# Designing a minibinder for Holliday junction resolvase

The target is Holliday junction resolvase.

Target sequence: MTARYERELKKLLEQHGFFVIRSAGSLSLDLIAIKNGKTLLIEQKTVHSDVFYTVRKKEQFDLNRDLYHEKGLNVIYAVKFVGKAKSLEDSWRFFKIDYGAPGYPILRYENGKKIEEVIQL

Starting binder sequence: MRRISEKEVRRLYDYLQKQLEDDPDERRRLLRAAARYRNGEITPDEYFIILLRALARFQARQQ

The two are predicted to dock like this:
Amino acid sequence: MTARYERELKKLLEQHGFFVIRSAGSLSLDLIAIKNGKTLLIEQKTVHSDVFYTVRKKEQFDLNRDLYHEKGLNVIYAVKFVGKAKSLEDSWRFFKIDYGAPGYPILRYENGKKIEEVIQL
Amino acid sequence: MRRISEKEVRRLYDYLQKQLEDDPDERRRLLRAAARYRNGEITPDEYFIILLRALARFQARQQ
């Protein structure tokens, strides 16, 4: 099931001109997407509501925080919100994380960036 | 434990080597890292981090 949504995201990113590498959970990363010299390091999540609580996967989030502070690598979250939109593409939202802030952010559908905007993260 | 496949690591390495045609010093650094990885001197995760940081350095040059 998780691999299905990862393949869906890869296809959508490729359709938007990204060169995509499957990291398959290495360092918590699922995908690396590259376009116009910009790199997105992507952890993918799937929810059946309009919200993802990062605290529910706090070990993964803490690893990403450590990657930022120790290695200068900034992992973004790509969340599939199942049932929130009519199109497969619009069901995806992207989130840049402030790993310097304390706590575990809440990623809401209405606050995320669309795939057309993801290059701006 | 899930890990990036050797195929995908090769795709990332090849991408970087192609992008770095005009930077022989960085190309040599990546060649040395690949050799260390191949010889078991660094772990797959350490090699992956080296590749990701090289990618980040390349991007900083692109502006």

All structures and binding outcomes described here come from computational prediction, not from measurement.

## Variant 1: F48D

Problem: What happens when F48, in helix 3 of the binder, becomes aspartate?

Solution: F48D is predicted to be severely damaging. In the parent, which is the best design so far, the ring rests against target S23, S26, L27 and L29 in a loop and I32 in a strand. The variant cannot be placed reliably, so its contacts are unknown. A short, charged side chain probably suits this partly hydrophobic patch poorly. The starting design remains the parent.

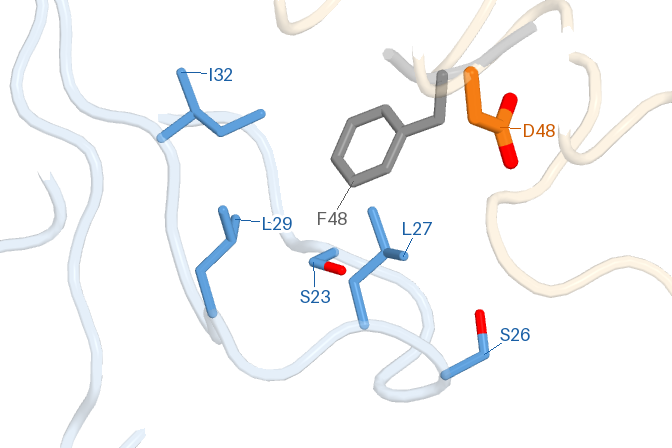
F48D near target S23, S26, L27, L29 and I32, with the old side chain in gray, the new one in orange and target residues in blue. Here and below, any dashes link polar atoms that lie close in one sampled model; a bond that most other predictions lack is treated as absent in the text.

## Variant 2: R2Y, E8F and Y15F

Problem: How does the binder fare with R2Y in its N-terminal loop, plus E8F and Y15F in helix 1?

Solution: It is predicted to bind far more weakly. In the parent, binder R2 touches target G25, and binder Y15 lies against target F19 and I34. Binder E8 contacts target I21 and R22 and hydrogen bonds to the R22 backbone, which a phenylalanine side chain cannot do. No dependable pose emerges, and the three effects cannot be separated. None is kept.

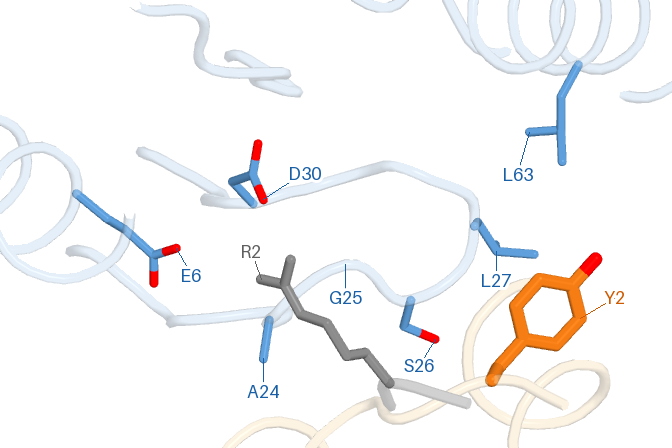
R2Y, with the variant laid onto the earlier design's pose, near target residues including A24, G25, S26 and L27.

## Variant 3: Q59E

Problem: What does Q59E, near the end of binder helix 3, do?

Solution: Q59E is predicted to improve binding. The glutamine hydrogen bonds to the backbone of target G37, K38 and T39 and to the T39 side chain. Glutamate keeps the bond to the T39 backbone and forms a salt bridge with target K38, while binder L55 loses touch with T39. The charge pair seems to be worth more than the lost contacts. This variant becomes the parent.

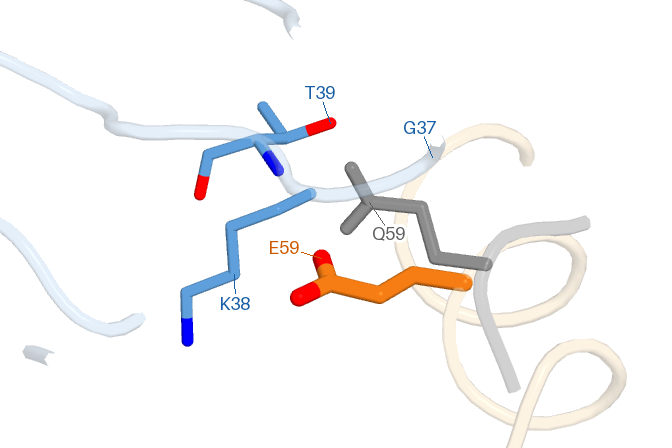
Q59E beside target G37, K38 and T39.

## Variant 4: E8D

Problem: What is the effect of shortening E8 in binder helix 1 to aspartate?

Solution: The predicted effect is negative. Aspartate still touches target I21 but loses the contact and backbone hydrogen bond with target R22. Binder I4 also lets go of target S23 and S26 contacts, although binder R2 gains interactions with target A24, G25 and D30. Since the charge is unchanged, the length of glutamate probably matters. The parent keeps E8.

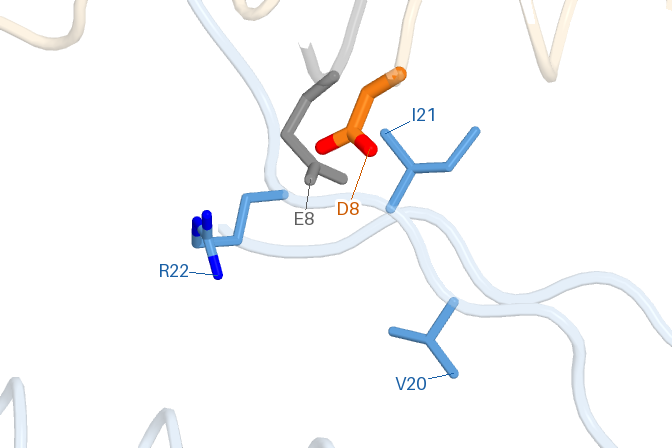
E8D beside target V20, I21 and R22.

## Variant 5: E8D and F48I

Problem: What follows when E8D is paired with F48I in binder helix 3?

Solution: The pair comes out behind in the prediction. The pose shifts, and isoleucine touches only target A24 and L27, a smaller patch than the ring covers. Binder D8 does reach the target R22 backbone here, but binder I4 again loses contacts with target S23 and S26, while binder D45 gains hydrogen bonds to S26. E8D is unfavorable alone, so this result says little about F48I. Neither substitution is kept.

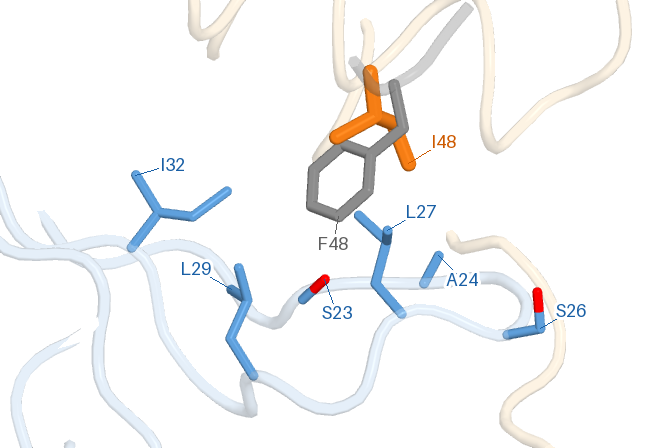
F48I near target S23, A24, S26, L27, L29 and I32.

## Variant 6: Y15F

Problem: What does removing the hydroxyl from Y15 in binder helix 1 do?

Solution: Y15F is predicted to be tolerated, with binding about the same. Phenylalanine lies against target F19 and I34 just as tyrosine does, suggesting that the ring does the work on this hydrophobic surface. Nearby, binder R11 takes over from E8 in touching target I21. With no clear gain, the parent stays as it is.

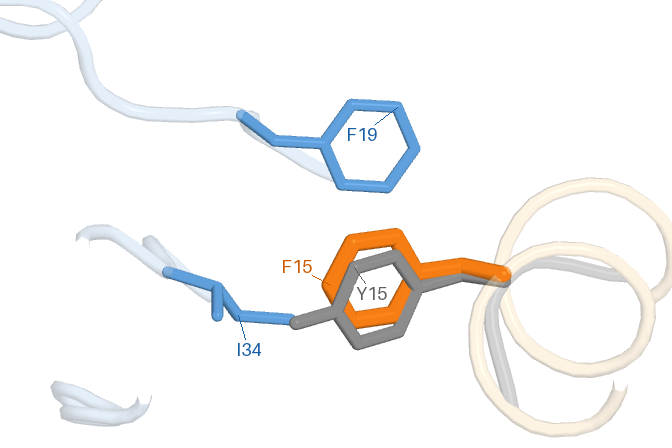
Y15F beside target F19 and I34.

## Variant 7: L55N and E59A

Problem: How do L55N and E59A, both in binder helix 3, affect the design?

Solution: Together they are predicted to impair binding greatly. In the parent, binder L55 meets target I34, and binder E59 pairs with target K38 and hydrogen bonds to the T39 backbone. Asparagine makes the first position polar, and alanine can form neither of the glutamate's bonds. Either change could be responsible, and the variant yields no trustworthy pose to examine. Both are dropped.

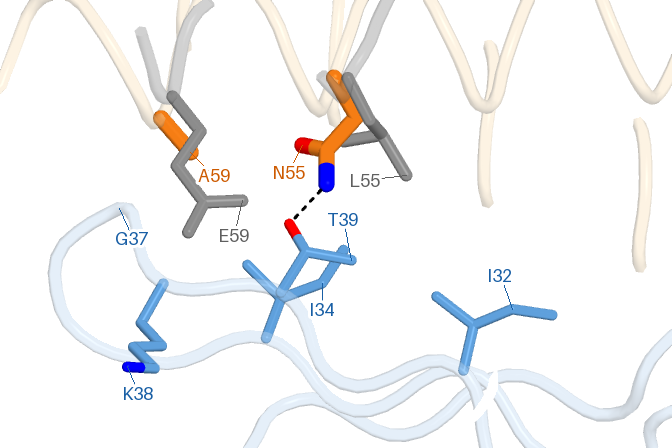
E59A and L55N near target I32, I34, G37, K38 and T39.

## Variant 8: E8Y

Problem: What happens with tyrosine at binder position 8?

Solution: E8Y is predicted to bind much more weakly. The ring touches target I21 and R22, but the hydrogen bond to the R22 backbone disappears. Binder I4 loses contacts with target S23 and S26, as it does with E8D, and binder D45 bonds to S26 instead. Both a shorter and a bulkier side chain thus appear to unsettle the neighboring loop contacts. E8 stays.

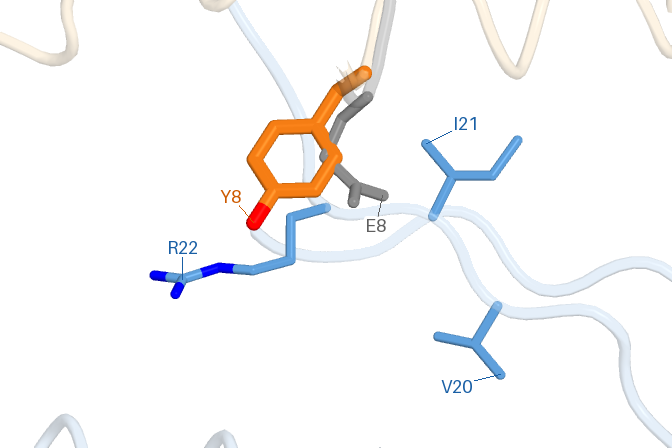
E8Y beside target V20, I21 and R22.

## Variant 9: E8R and R53E

Problem: What results from two charge reversals, E8R in binder helix 1 and R53E in helix 3?

Solution: The variant comes out far behind in the prediction. Binder R8 touches target R22, a like charge, and hydrogen bonds to the backbone of target S23 instead of R22. Binder I4 slides toward target A24 and G25. In the parent, binder R53 hydrogen bonds to the backbone of target K71, despite their shared positive charge. Glutamate loses that bond and only grazes target K71 and L73. Both substitutions may contribute, and neither is kept.

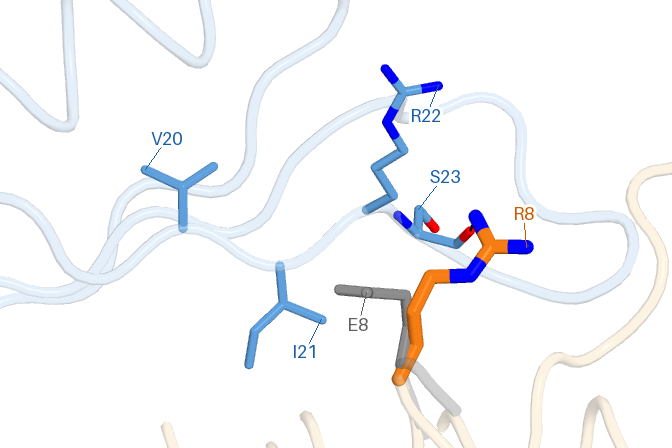
E8R beside target V20, I21, R22 and S23.

## Variant 10: E8I, L12V and L52F

Problem: How does the binder respond to E8I and L12V in helix 1, combined with L52F in helix 3?

Solution: The predicted effect is strongly negative. In the parent, binder L12 rests on target I21, and binder L52 sits against target I32 and L73. Valine may fall short, phenylalanine may crowd its site, and isoleucine cannot make the side-chain hydrogen bond of binder E8. These remain possibilities, because no reliable placement is found for the variant. The parent is unchanged.

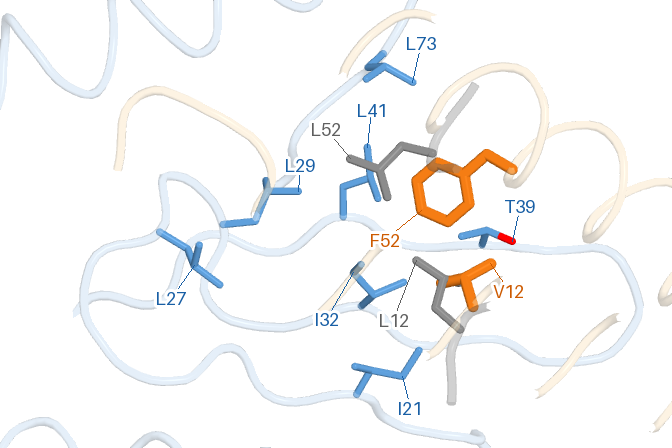
L52F and L12V near target residues including I21, I32, L41 and L73.

## Variant 11: Y15F and R53Q

Problem: What happens when Y15F is combined with R53Q in binder helix 3?

Solution: This variant is predicted to bind more tightly. Binder F15 keeps the contacts with target F19 and I34. Binder Q53 preserves the hydrogen bond to the target K71 backbone, removes the positive charge beside that lysine and touches target L73. Binder L55 also regains target T39. Because Y15F alone makes little difference to the same parent, R53Q is the likely source of the gain. Both substitutions pass into the new parent.

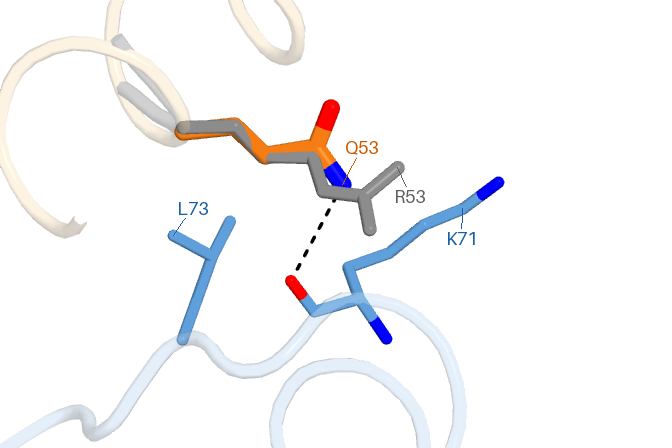
R53Q beside target K71 and L73.

## Variant 12: Q53E

Problem: What does a negative charge at binder position 53 do?

Solution: Q53E is predicted to impair binding. An acid near target K71 might seem attractive, but no salt bridge forms. Glutamate hardly reaches the lysine and loses both the backbone hydrogen bond and the contact with target L73. Arginine and glutamine can donate a hydrogen bond to a backbone carbonyl, whereas charged glutamate cannot, so this site appears to favor a neutral donor. Q53 stays.

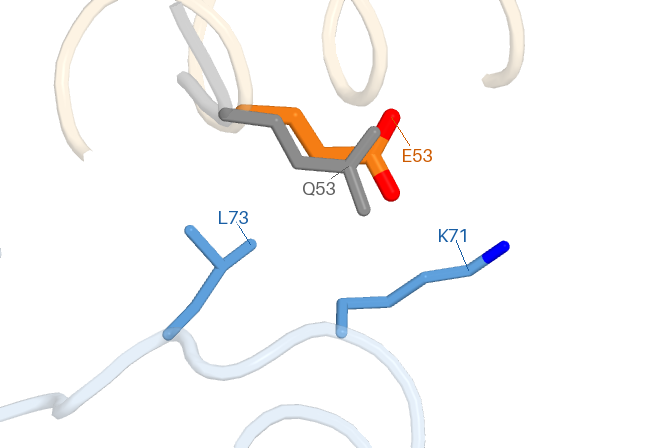
Q53E beside target K71 and L73.

## Variant 13: F15W and L52A

Problem: What is the effect of F15W in binder helix 1 together with L52A in helix 3?

Solution: The combination is predicted to be highly damaging. Tryptophan still meets target F19 and I34, while alanine keeps target L73 but no longer reaches I32. Binder I4 loses its hold on target S23, and binder R2 and R11 come near the like charges of target R22 and K10, although R2 also pairs with target E6. A gap at binder position 52 or a shift caused by the larger ring could explain the loss. Both substitutions are discarded.

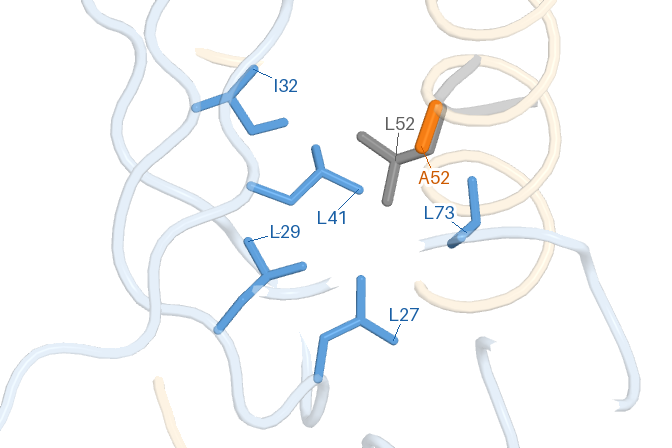
L52A near target L27, L29, I32, L41 and L73.

## Variant 14: F48I, L55A and A56L

Problem: How does the design fare with F48I, L55A and A56L, all in binder helix 3?

Solution: The set is predicted to be advantageous. Binder I48 touches only target L27, and binder A55 keeps target T39 while losing I34. Binder L56 now rests against target L73, which alanine only brushes. Binder L52 also gains target L41, and binder E59 gains target G37. Redistributing bulk may let the helix settle better against the target, though no single substitution can take the credit. All three enter the new parent.

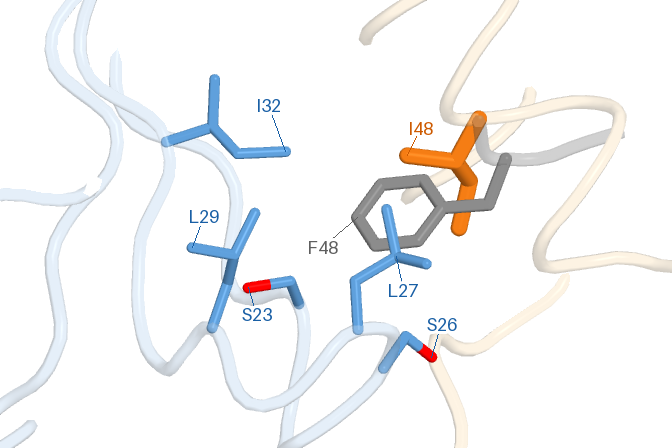
F48I near target S23, S26, L27, L29 and I32.

## Variant 15: L12R

Problem: What happens when L12 in binder helix 1 becomes arginine?

Solution: L12R is predicted to bind far more weakly. The parent's leucine makes a hydrophobic contact with target I21, whereas the variant has no credible pose. A long, charged side chain is probably hard to accommodate against this nonpolar part of the strand. The parent keeps L12.

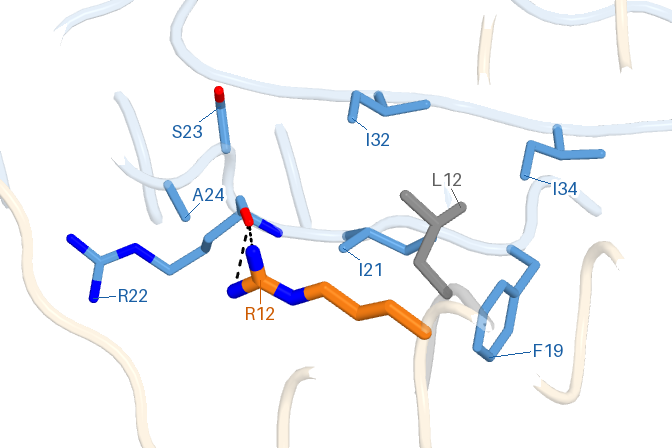
L12R near target residues including F19, I21, I32 and I34.

## Variant 16: E8S, L12S and F15Q

Problem: What do E8S, L12S and F15Q do together in binder helix 1?

Solution: They come out well behind in the prediction, by a large margin. Binder S8 makes no lasting target contact, binder S12 still touches target I21, and binder Q15 keeps target F19 but loses I34. Binder I4 also loses its backbone hydrogen bonds to target S23 and S26. These polar side chains probably cover the hydrophobic strands poorly, but their separate effects are unknown. None is kept.

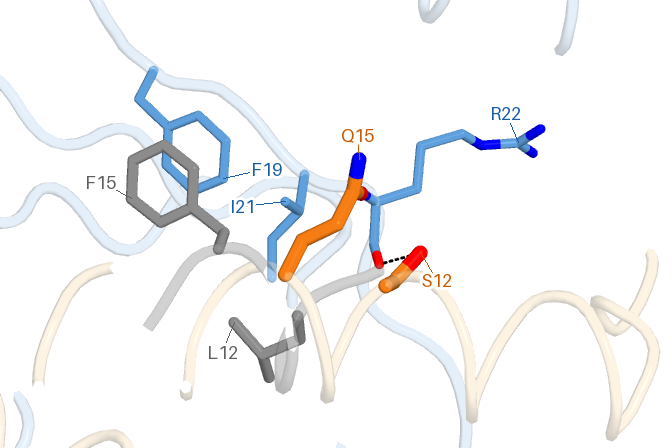
L12S and F15Q beside target F19, I21 and R22, with the old binder laid onto the new pose.

## The final design

Variant 14 is the best design overall, carrying Y15F, F48I, R53Q, L55A, A56L and Q59E. It is predicted to bind far more tightly than the starting design, and its interface is modelled with confidence.

Final binder sequence: MRRISEKEVRRLYDFLQKQLEDDPDERRRLLRAAARYRNGEITPDEYIIILLQAALRFEARQQ

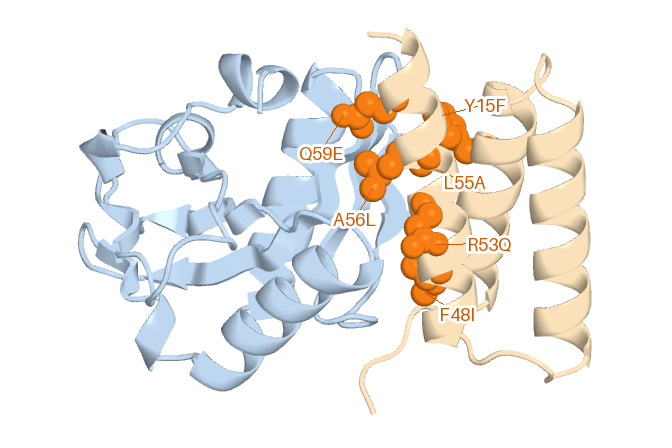
The whole final complex, with the target in pale blue, the binder in pale orange and side chains that differ from the start as orange spheres.

## What this target wants from a binder

Along binder helix 1, the predictions favor glutamate at position 8, bonded to the target R22 backbone, leucine at 12 against target I21, and phenylalanine or tyrosine at 15 against target F19 and I34. Every variant that replaces binder E8 falls behind, often with disturbed contacts between binder I4 and target S23 and S26.

Along binder helix 3, they favor hydrophobic side chains at 48 and 52, facing target L27, I32, L41 and L73, with I48, A55 and L56 supported as a set. They also favor a neutral hydrogen bond donor at binder position 53 for the target K71 backbone, and glutamate at 59 to pair with target K38.

The predictions argue against aspartate at binder position 48, arginine at 12 and glutamate at 53. An opposite charge nearby is not enough: the added acid that helps in these models is the one that reaches its lysine partner.